Scientist: How does a minibinder grip a site made mostly of loops, where exposed backbone and charged side chains surround a few hydrophobic groups? The target is a DGC domain protein from Methanomicrobiales.

Target sequence: MAFTVITCSGVSNTGKLTAQTGPALMRRCGGRIEACIAATRPTAALETAVRHADRILVLDGCGDCCGRKKLRALGVEPHLHIVATDCGIVKNGMAEPRFDEIERLSAAVMDAIRG

Starting binder: QSKSTKIKKMQKILKTLAKLLKDIDPETSKSLAKVANGDDVKSKEKGYEALDKYFMKTDDDSLERQILIEEFKILFNRLKQ

Structure prediction before any mutation:
């Protein structure tokens, strides 16, 4: 059983963090994470990804929950929902993500999919 | 690219972003519109600050706005060099 990760992928530091963390997780967790797609992709691409997904993990940057909102508009509830700001990451406008933030978010996702 | 050319491009971007955000975040839209026509570095600094504040509240996943904001950031960084 593998996850498809849908990332917020916004311009904020936390949005960019999700976009950088998703692909990093695919490289580290290839048996548990089979695909990563940005919520910024067209609706049809998201629908196709959801249709082919075994399990869905939504990785949002903040409480705005852009990724989850977009899936809910398609009638889809994710199996897991992780929000970077709930994992100790602080919103900082349009700043670039730091490596320690990527590691922190990655660890949270790996903990959540363990099991 | 001259300083004046960068500022003119940044003016157009801020005007477009203000229009795109009018119904989404009227406060940010008004802030961007207020400084969009400025012809100096300070007015573009204020535009950057308004966008930075907007992203304290949201991640905003619009591809159209992303393209404009990234171009604005590039021009702003070059303007400050």
């Amino acid at each position: 059983m593998a996850f498809t990760v849908i990332t917020c992928s916004g311009v904020s530091n936390t949005g960019k963090l999700t976009a950088q963390t998703g692909p990093a997780l695919m490289r580290r967790c290839g048996g548990r994470i089979e695909a990563c797609i940005a919520a910024t992709r067209p609706t049809a691409a998201l629908e196709t990804a959801v249709r082919h997904a075994d399990r869905i993990l939504v990785l949002d940057g903040c409480g705005d929950c852009c990724g989850r909102k977009k899936l809910r508009a398609l009638g889809v509830e994710p199996h897991l929902h992780i929000v970077a700001t709930d994992c100790g990451i602080v919103k900082n406008g349009m700043a670039e993500p730091r490596f320690d933030e990527i590691e922190r978010l990655s660890a949270a996702v790996m903990d959540a999919i363990r099991g | 690219q001259s300083k004046s050319t960068k500022i003119k491009k940044m003016q157009k971007i801020l005007k477009t972003l203000a229009k795109l955000l009018k119904d989404i975040d009227p406060e940010t839209s008004k802030s961007l519109a207020k400084v969009a026509n400025g012809d100096d570095v300070k007015s573009k600094e204020k535009g950057y600050e308004a966008l930075d504040k907007y992203f304290m509240k949201t991640d905003d996943d619009s591809l159209e706005r992303q393209i404009l904001i990234e171009e604005f950031k590039i021009l702003f960084n070059r303007l400050k060099q």

Colleague: The structures and binding outcomes here all come from computation, not measurement. Each variant is compared with the reference, the best design so far, and its substitutions carry forward only if it outperforms that design.

Scientist: What does Y54F do in the binder's third helix, where the tyrosine has no steady target contact?

Colleague: It underperforms in silico, with no reliable bound pose. Only a hydroxyl is removed, so that group may support the binder's own structure; target contacts don't explain the loss.

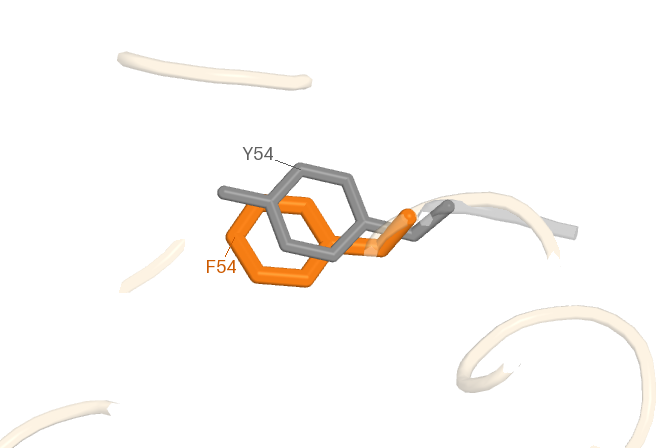
Y54F on the reference pose, with the old side chain gray and the new orange; target residues, blue in other close-ups, are too distant to appear. In every panel, a dashed line is a polar contact in that particular model; the text counts only contacts that most of the models share.

Scientist: And D59H with D60I, in the binder's loop? D59 hydrogen-bonds to target S12, T14 and nearby backbone and forms a salt bridge with target K91, while D60 only grazes the site.

Colleague: The pair is predicted to bind worse, and its placement is uncertain. Histidine probably cannot reproduce the compact carboxylate's network, though D60I may contribute.

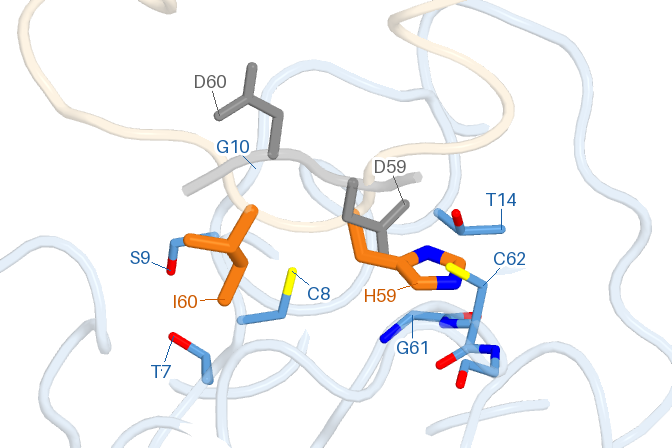
D59H and D60I on the reference pose, near target C8, T14 and C62.

Scientist: What about D52N with T58W? Binder D52 hydrogen-bonds to the backbone of target M94, and T58 to target D64 and K91.

Colleague: This underperforms in silico and finds no convincing pose. Tryptophan may crowd the loop, or asparagine may accept the backbone hydrogen bond less well.

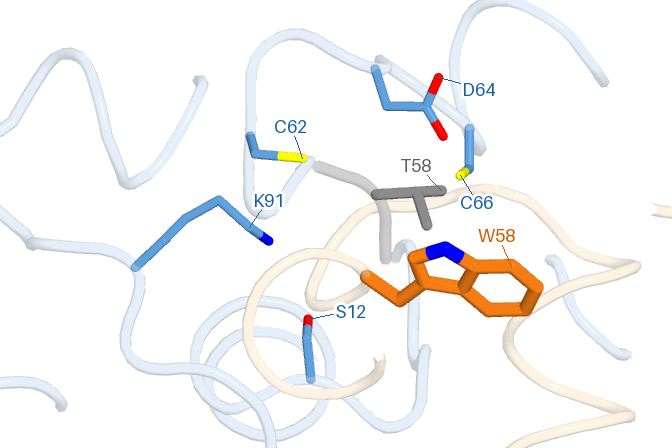
T58W on the reference pose, near target S12, D64 and K91.

Scientist: In the fourth helix, binder L63 has no steady contact, while Q66 touches target V11 and hydrogen-bonds to target S9's backbone. How do L63E and Q66V fare?

Colleague: They outperform the start in silico and become the reference. E63 now rests against target P42, and V66 keeps the V11 contact without the hydrogen bond. Valine may suit that hydrophobic neighbor, and glutamate an exposed edge, but neither earns separate credit.

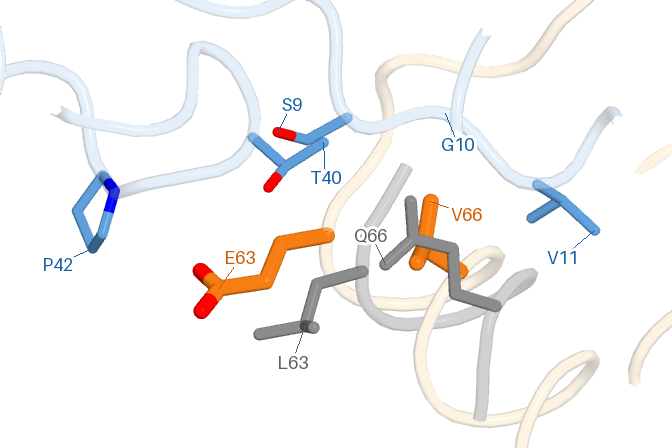
L63E and Q66V with target S9, V11 and P42.

Scientist: Suppose F55H comes with E63S. Binder F55 lies against target V11, S12, G93 and M94, and E63 has that P42 contact.

Colleague: Predicted binding is far worse, with no dependable pose. A more polar ring may fit poorly between valine and methionine, and losing glutamate could add to the cost.

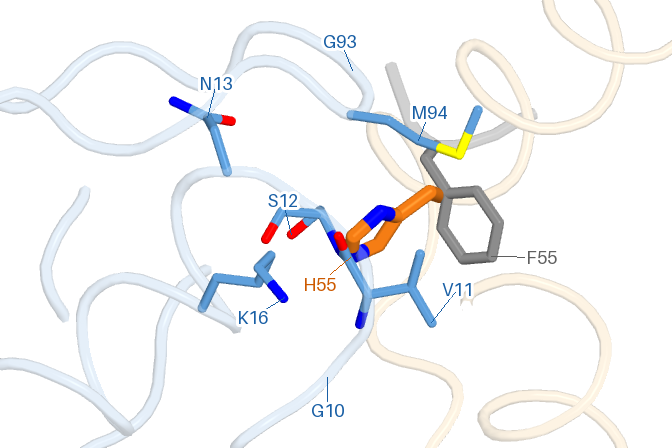
F55H on the reference pose, among target V11, S12, G93 and M94.

Scientist: What about D60F alone? That loop aspartate only brushes target G10, V11 and T40.

Colleague: It underperforms badly in silico, and the binder cannot be placed reliably. Such light contacts don't explain it, but aspartate may favor a loop shape that a bulky ring disrupts.

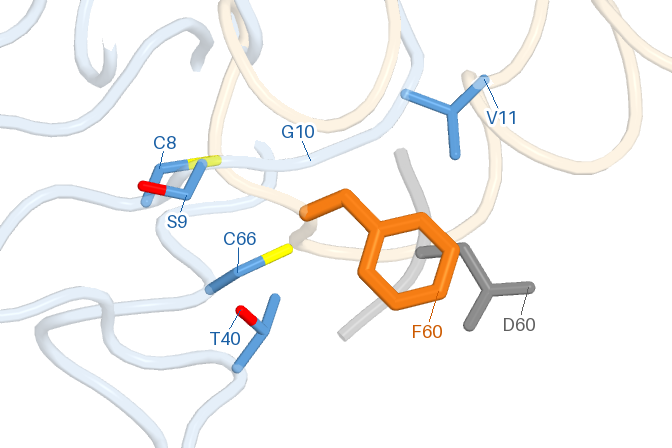
D60F on the reference pose, near target G10, V11 and T40.

Scientist: Binder M56, late in the third helix, touches target N92 and G93. What does M56W do?

Colleague: Predicted binding is about the same, so M56 stays. Tryptophan also reaches target K91, and binder D61 gains a salt bridge to target K70, but the added contacts bring no clear advantage.

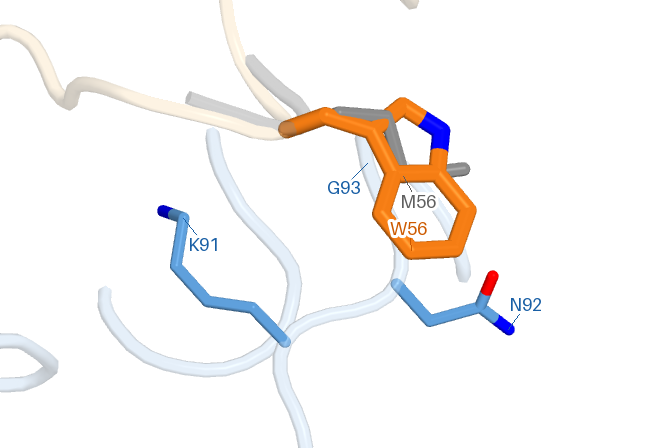
M56W beside target K91, N92 and G93.

Scientist: And T58V? The threonine hydrogen-bonds to target D64 and, through its backbone, to target K91.

Colleague: That variant is predicted to bind worse. The backbone bond survives, but this residue's bond to D64 disappears. Since valine is nearly the same size, the missing hydroxyl is the likely cause.

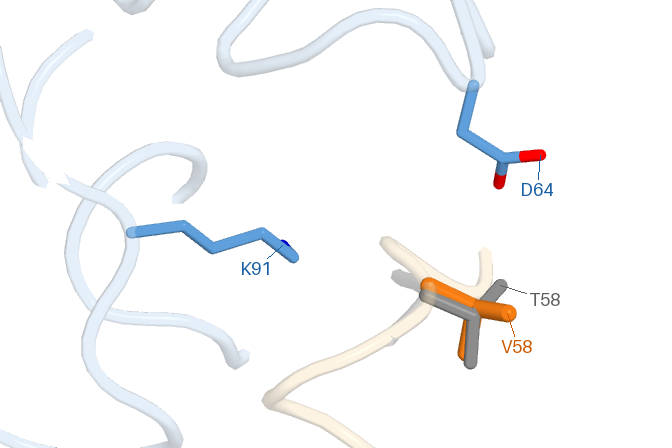
T58V with target D64 and K91.

Scientist: How about M56I with D59L? M56 contacts target N92 and G93, and D59 now hydrogen-bonds to target V11 and S12.

Colleague: They underperform by a wide margin in silico, leaving the pose unresolved. Leucine's side chain cannot accept hydrogen bonds, a plausible cause, although isoleucine's effect isn't separated.

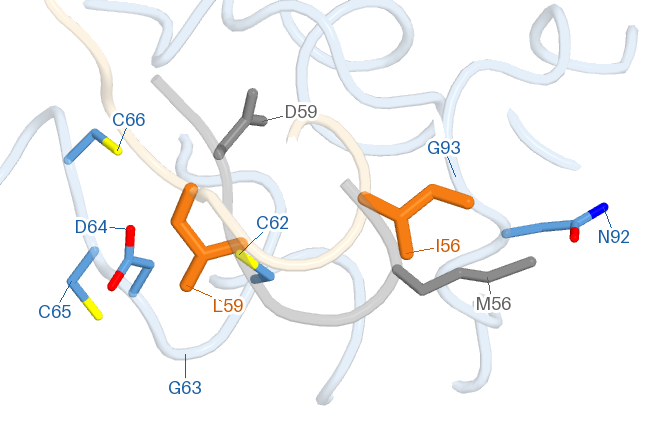
D59L and M56I on the reference pose, near target C62, D64, N92 and G93.

Scientist: What if E49K accompanies M56W? Binder E49, in the third helix, has no steady target partner, and M56 still touches target N92 and G93.

Colleague: This is predicted to bind far better, and both substitutions enter the reference. W56 lies along target K91, N92 and G93, while K49 makes no steady contact. Because M56W alone changes little, E49K appears decisive, at least alongside tryptophan. Contacts don't explain why; the charge reversal might alter helix stability or longer-range electrostatics.

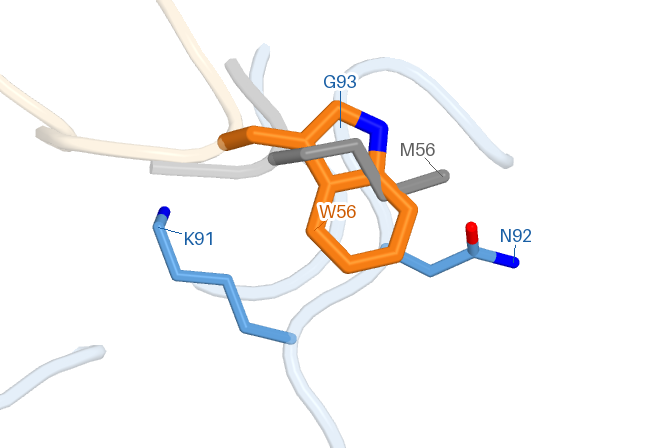
M56W against target K91, N92 and G93.

Scientist: What about D52S with V66W? D52 bonds to target M94's backbone, and V66 sits against target G10 and V11.

Colleague: The variant underperforms sharply in silico, without a trustworthy pose. Serine may be too short for that bond, and tryptophan too large for the space by V11.

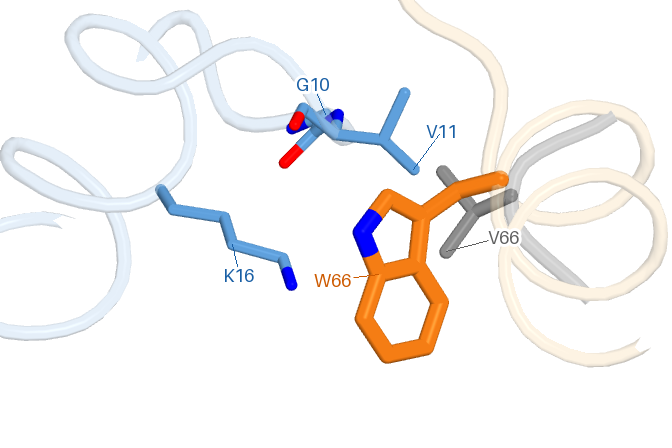
V66W on the reference pose, near target G10, V11 and K16.

Scientist: How does Y54F behave in this reference, where Y54 still lacks a steady target contact?

Colleague: It is predicted to bind far worse, again with no settled pose. A loss in both backgrounds strengthens the inference that the hydroxyl has a role that target contacts don't reveal.

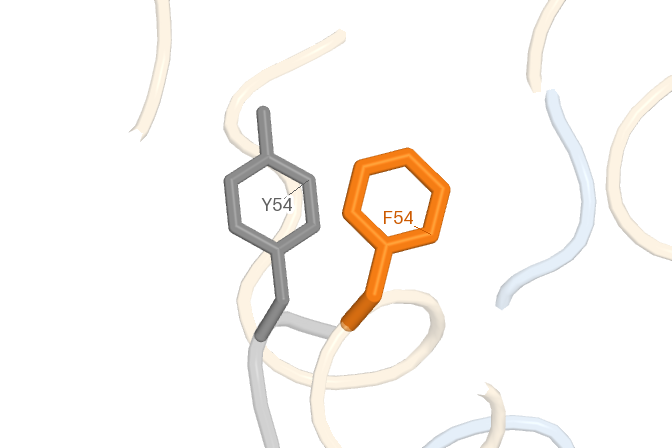
Y54F on the reference pose, with no target residue close enough to draw.

Scientist: And F55A? The ring touches target V11, S12, G93 and M94, and the residue's backbone bonds to target K91.

Colleague: Alanine outperforms phenylalanine in silico and joins the reference. It keeps all those contacts except M94. Binder Y54 now reaches target V11, and W56 gains a backbone hydrogen bond to target K91, so the smaller side chain may let its neighbors settle closer.

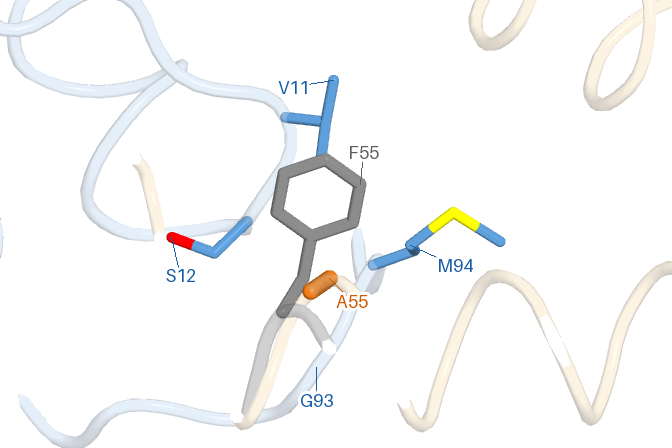
F55A among target V11, S12, G93 and M94.

Scientist: What do Y48W and V66A do together? Binder Y48 leans on target M94, and V66 on target V11.

Colleague: Their predicted binding is worse. W48 still meets M94, but A66 only skims target S9 and V11, and binder A55 loses V11. Alanine may underfill the space, though the larger ring at 48 could also shift the helices.

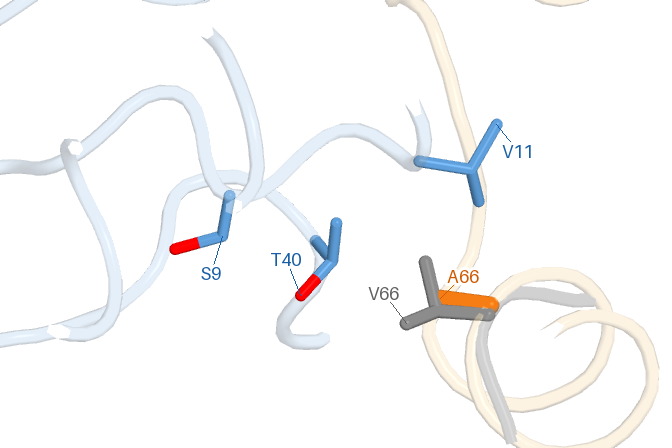
V66A with target S9, V11 and T40.

Scientist: And D61W with E63T? Binder D61 touches target G10 and hydrogen-bonds to target V11 and K70. E63 now has a backbone bond with target T40 and a salt bridge with target R41.

Colleague: They underperform heavily in silico. W61 lies against target C66 and K70 instead, while T63 bonds to T40's backbone but lacks the salt bridge. Binder Y54 and A55 also lose target V11. Removing both carboxylates probably loosens this edge.

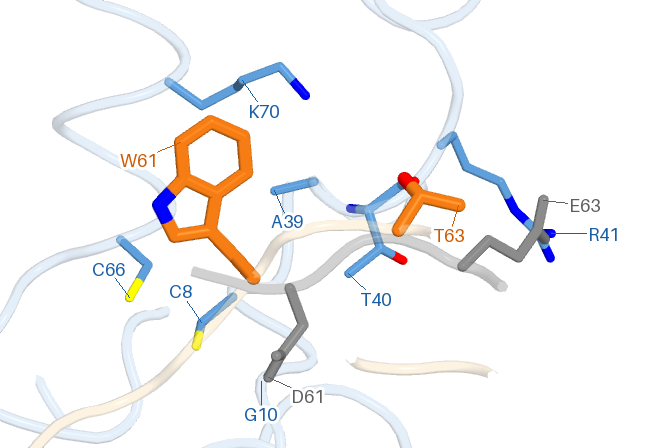
D61W and E63T with target G10, T40, R41, C66 and K70.

Scientist: How about A55N with E63L? A55 nestles against target V11, S12 and G93, and E63 engages target T40 and R41.

Colleague: The prediction is for far worse binding, with no credible pose. Asparagine may bury a polar group unfavorably, and leucine cannot form the salt bridge; either could be responsible.

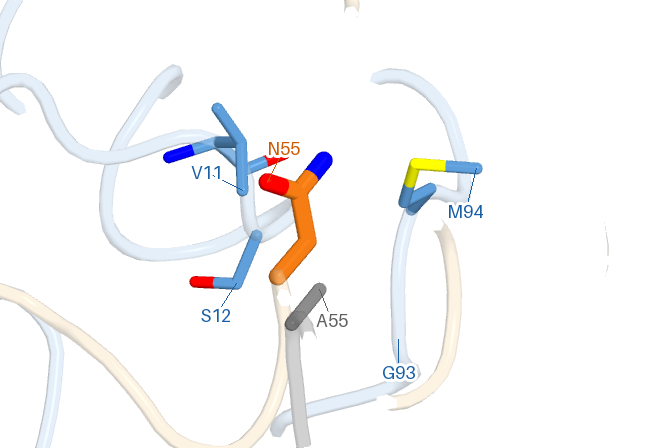
A55N on the reference pose, near target V11, S12, G93 and M94.

Scientist: What happens with E63R and I69Y? E63 pairs with target R41, and I69, further along the fourth helix, touches target V11.

Colleague: In silico, the pair greatly underperforms. R63 scarcely reaches target T40, Y69 retains V11, and binder D60 loses its salt bridge to target K70. Repulsion between the arginines is plausible, but tyrosine's bulk may matter too.

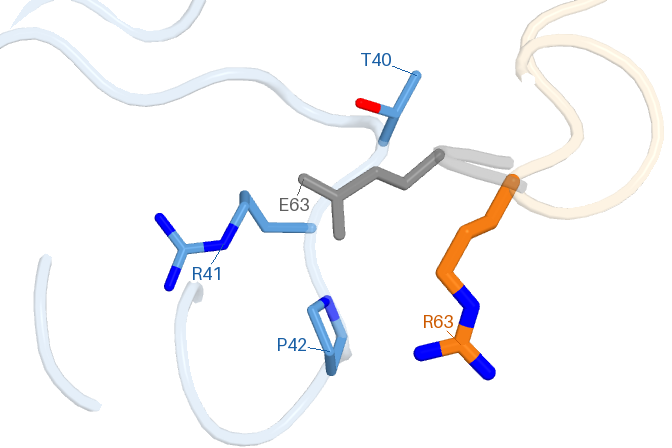
E63R beside target T40, R41 and P42.

Scientist: And L51V with W56T? Binder L51 contacts target M94, while W56 covers target K91, N92 and G93.

Colleague: This variant is predicted to bind far worse. V51 still touches M94, but T56 keeps only the backbone bond to K91, and binder Y54 and A55 lose target V11. The smaller side chains probably support the third helix less well against the target.

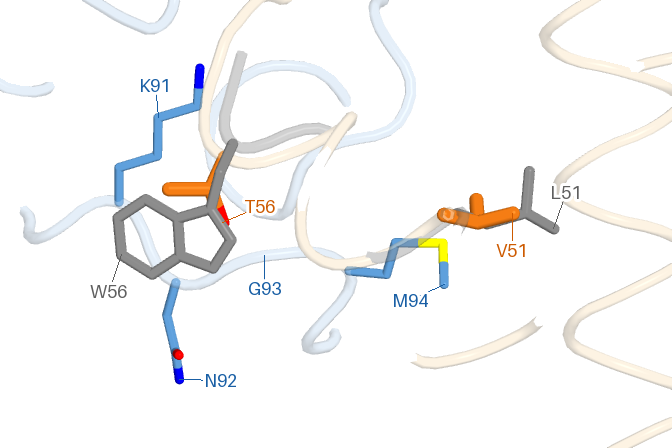
W56T and L51V with target K91, N92, G93 and M94.

Scientist: What about V66Y with K73W? V66 touches target V11. Binder K73, though near the like charge of target K16, lies against target M94, bonds to its backbone and forms a salt bridge with target E96.

Colleague: It underperforms severely in silico. Y66 contacts target G10 and V11, but W73 merely rests on E96, and binder E70 loses its salt bridge to target K16. Aromatic contact apparently fails to replace the charged network, though crowding at 66 may contribute.

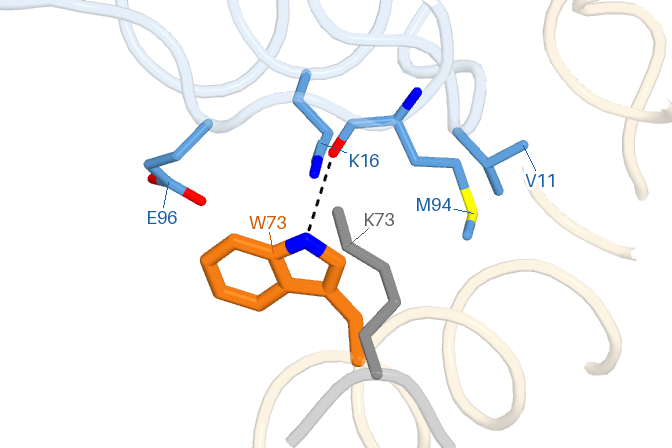
K73W with target V11, K16, M94 and E96.

Scientist: Which design comes out best overall?

Colleague: The one carrying E49K, F55A, M56W, L63E and Q66V. It is predicted to bind far better than the start, with a confidently modelled interface.

Final binder: QSKSTKIKKMQKILKTLAKLLKDIDPETSKSLAKVANGDDVKSKEKGYKALDKYAWKTDDDSEERVILIEEFKILFNRLKQ

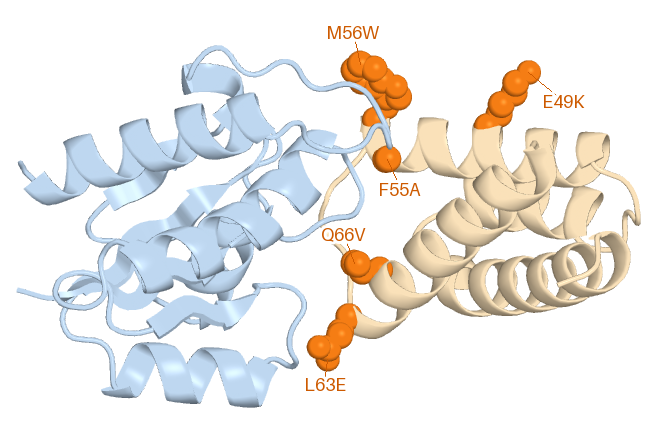
The whole final complex, with the target pale blue, the binder pale orange and side chains that differ from the start as orange spheres.

Scientist: So what does this target want from a binder?

Colleague: The predictions favor hydrophobic cover for target M94, from binder Y48 and L51, and for target V11, from binder Y54, A55, V66 and I69. Size matters: alanine is preferred to phenylalanine at 55, and paired substitutions point to a medium hydrophobic side chain at 66. Tryptophan at 56, lying along target K91 to G93, is favored in company with lysine at 49.

Around that core, they favor matched polar partners. Binder D52, D59 and D61 hydrogen-bond to exposed target backbone, and T58 offers a hydroxyl to target D64. Binder D60, E63, E70 and K73 pair with target K70, R41, K16 and E96, respectively.

They disfavor removing the hydroxyls at binder 54 and 58, trading the loop aspartates for bulky residues, putting polar side chains at 55 and giving up the charge pairs at 63 and 73. The evidence is most direct at 54, 58 and 60, where single substitutions isolate the effect; the other cautions rest on paired changes.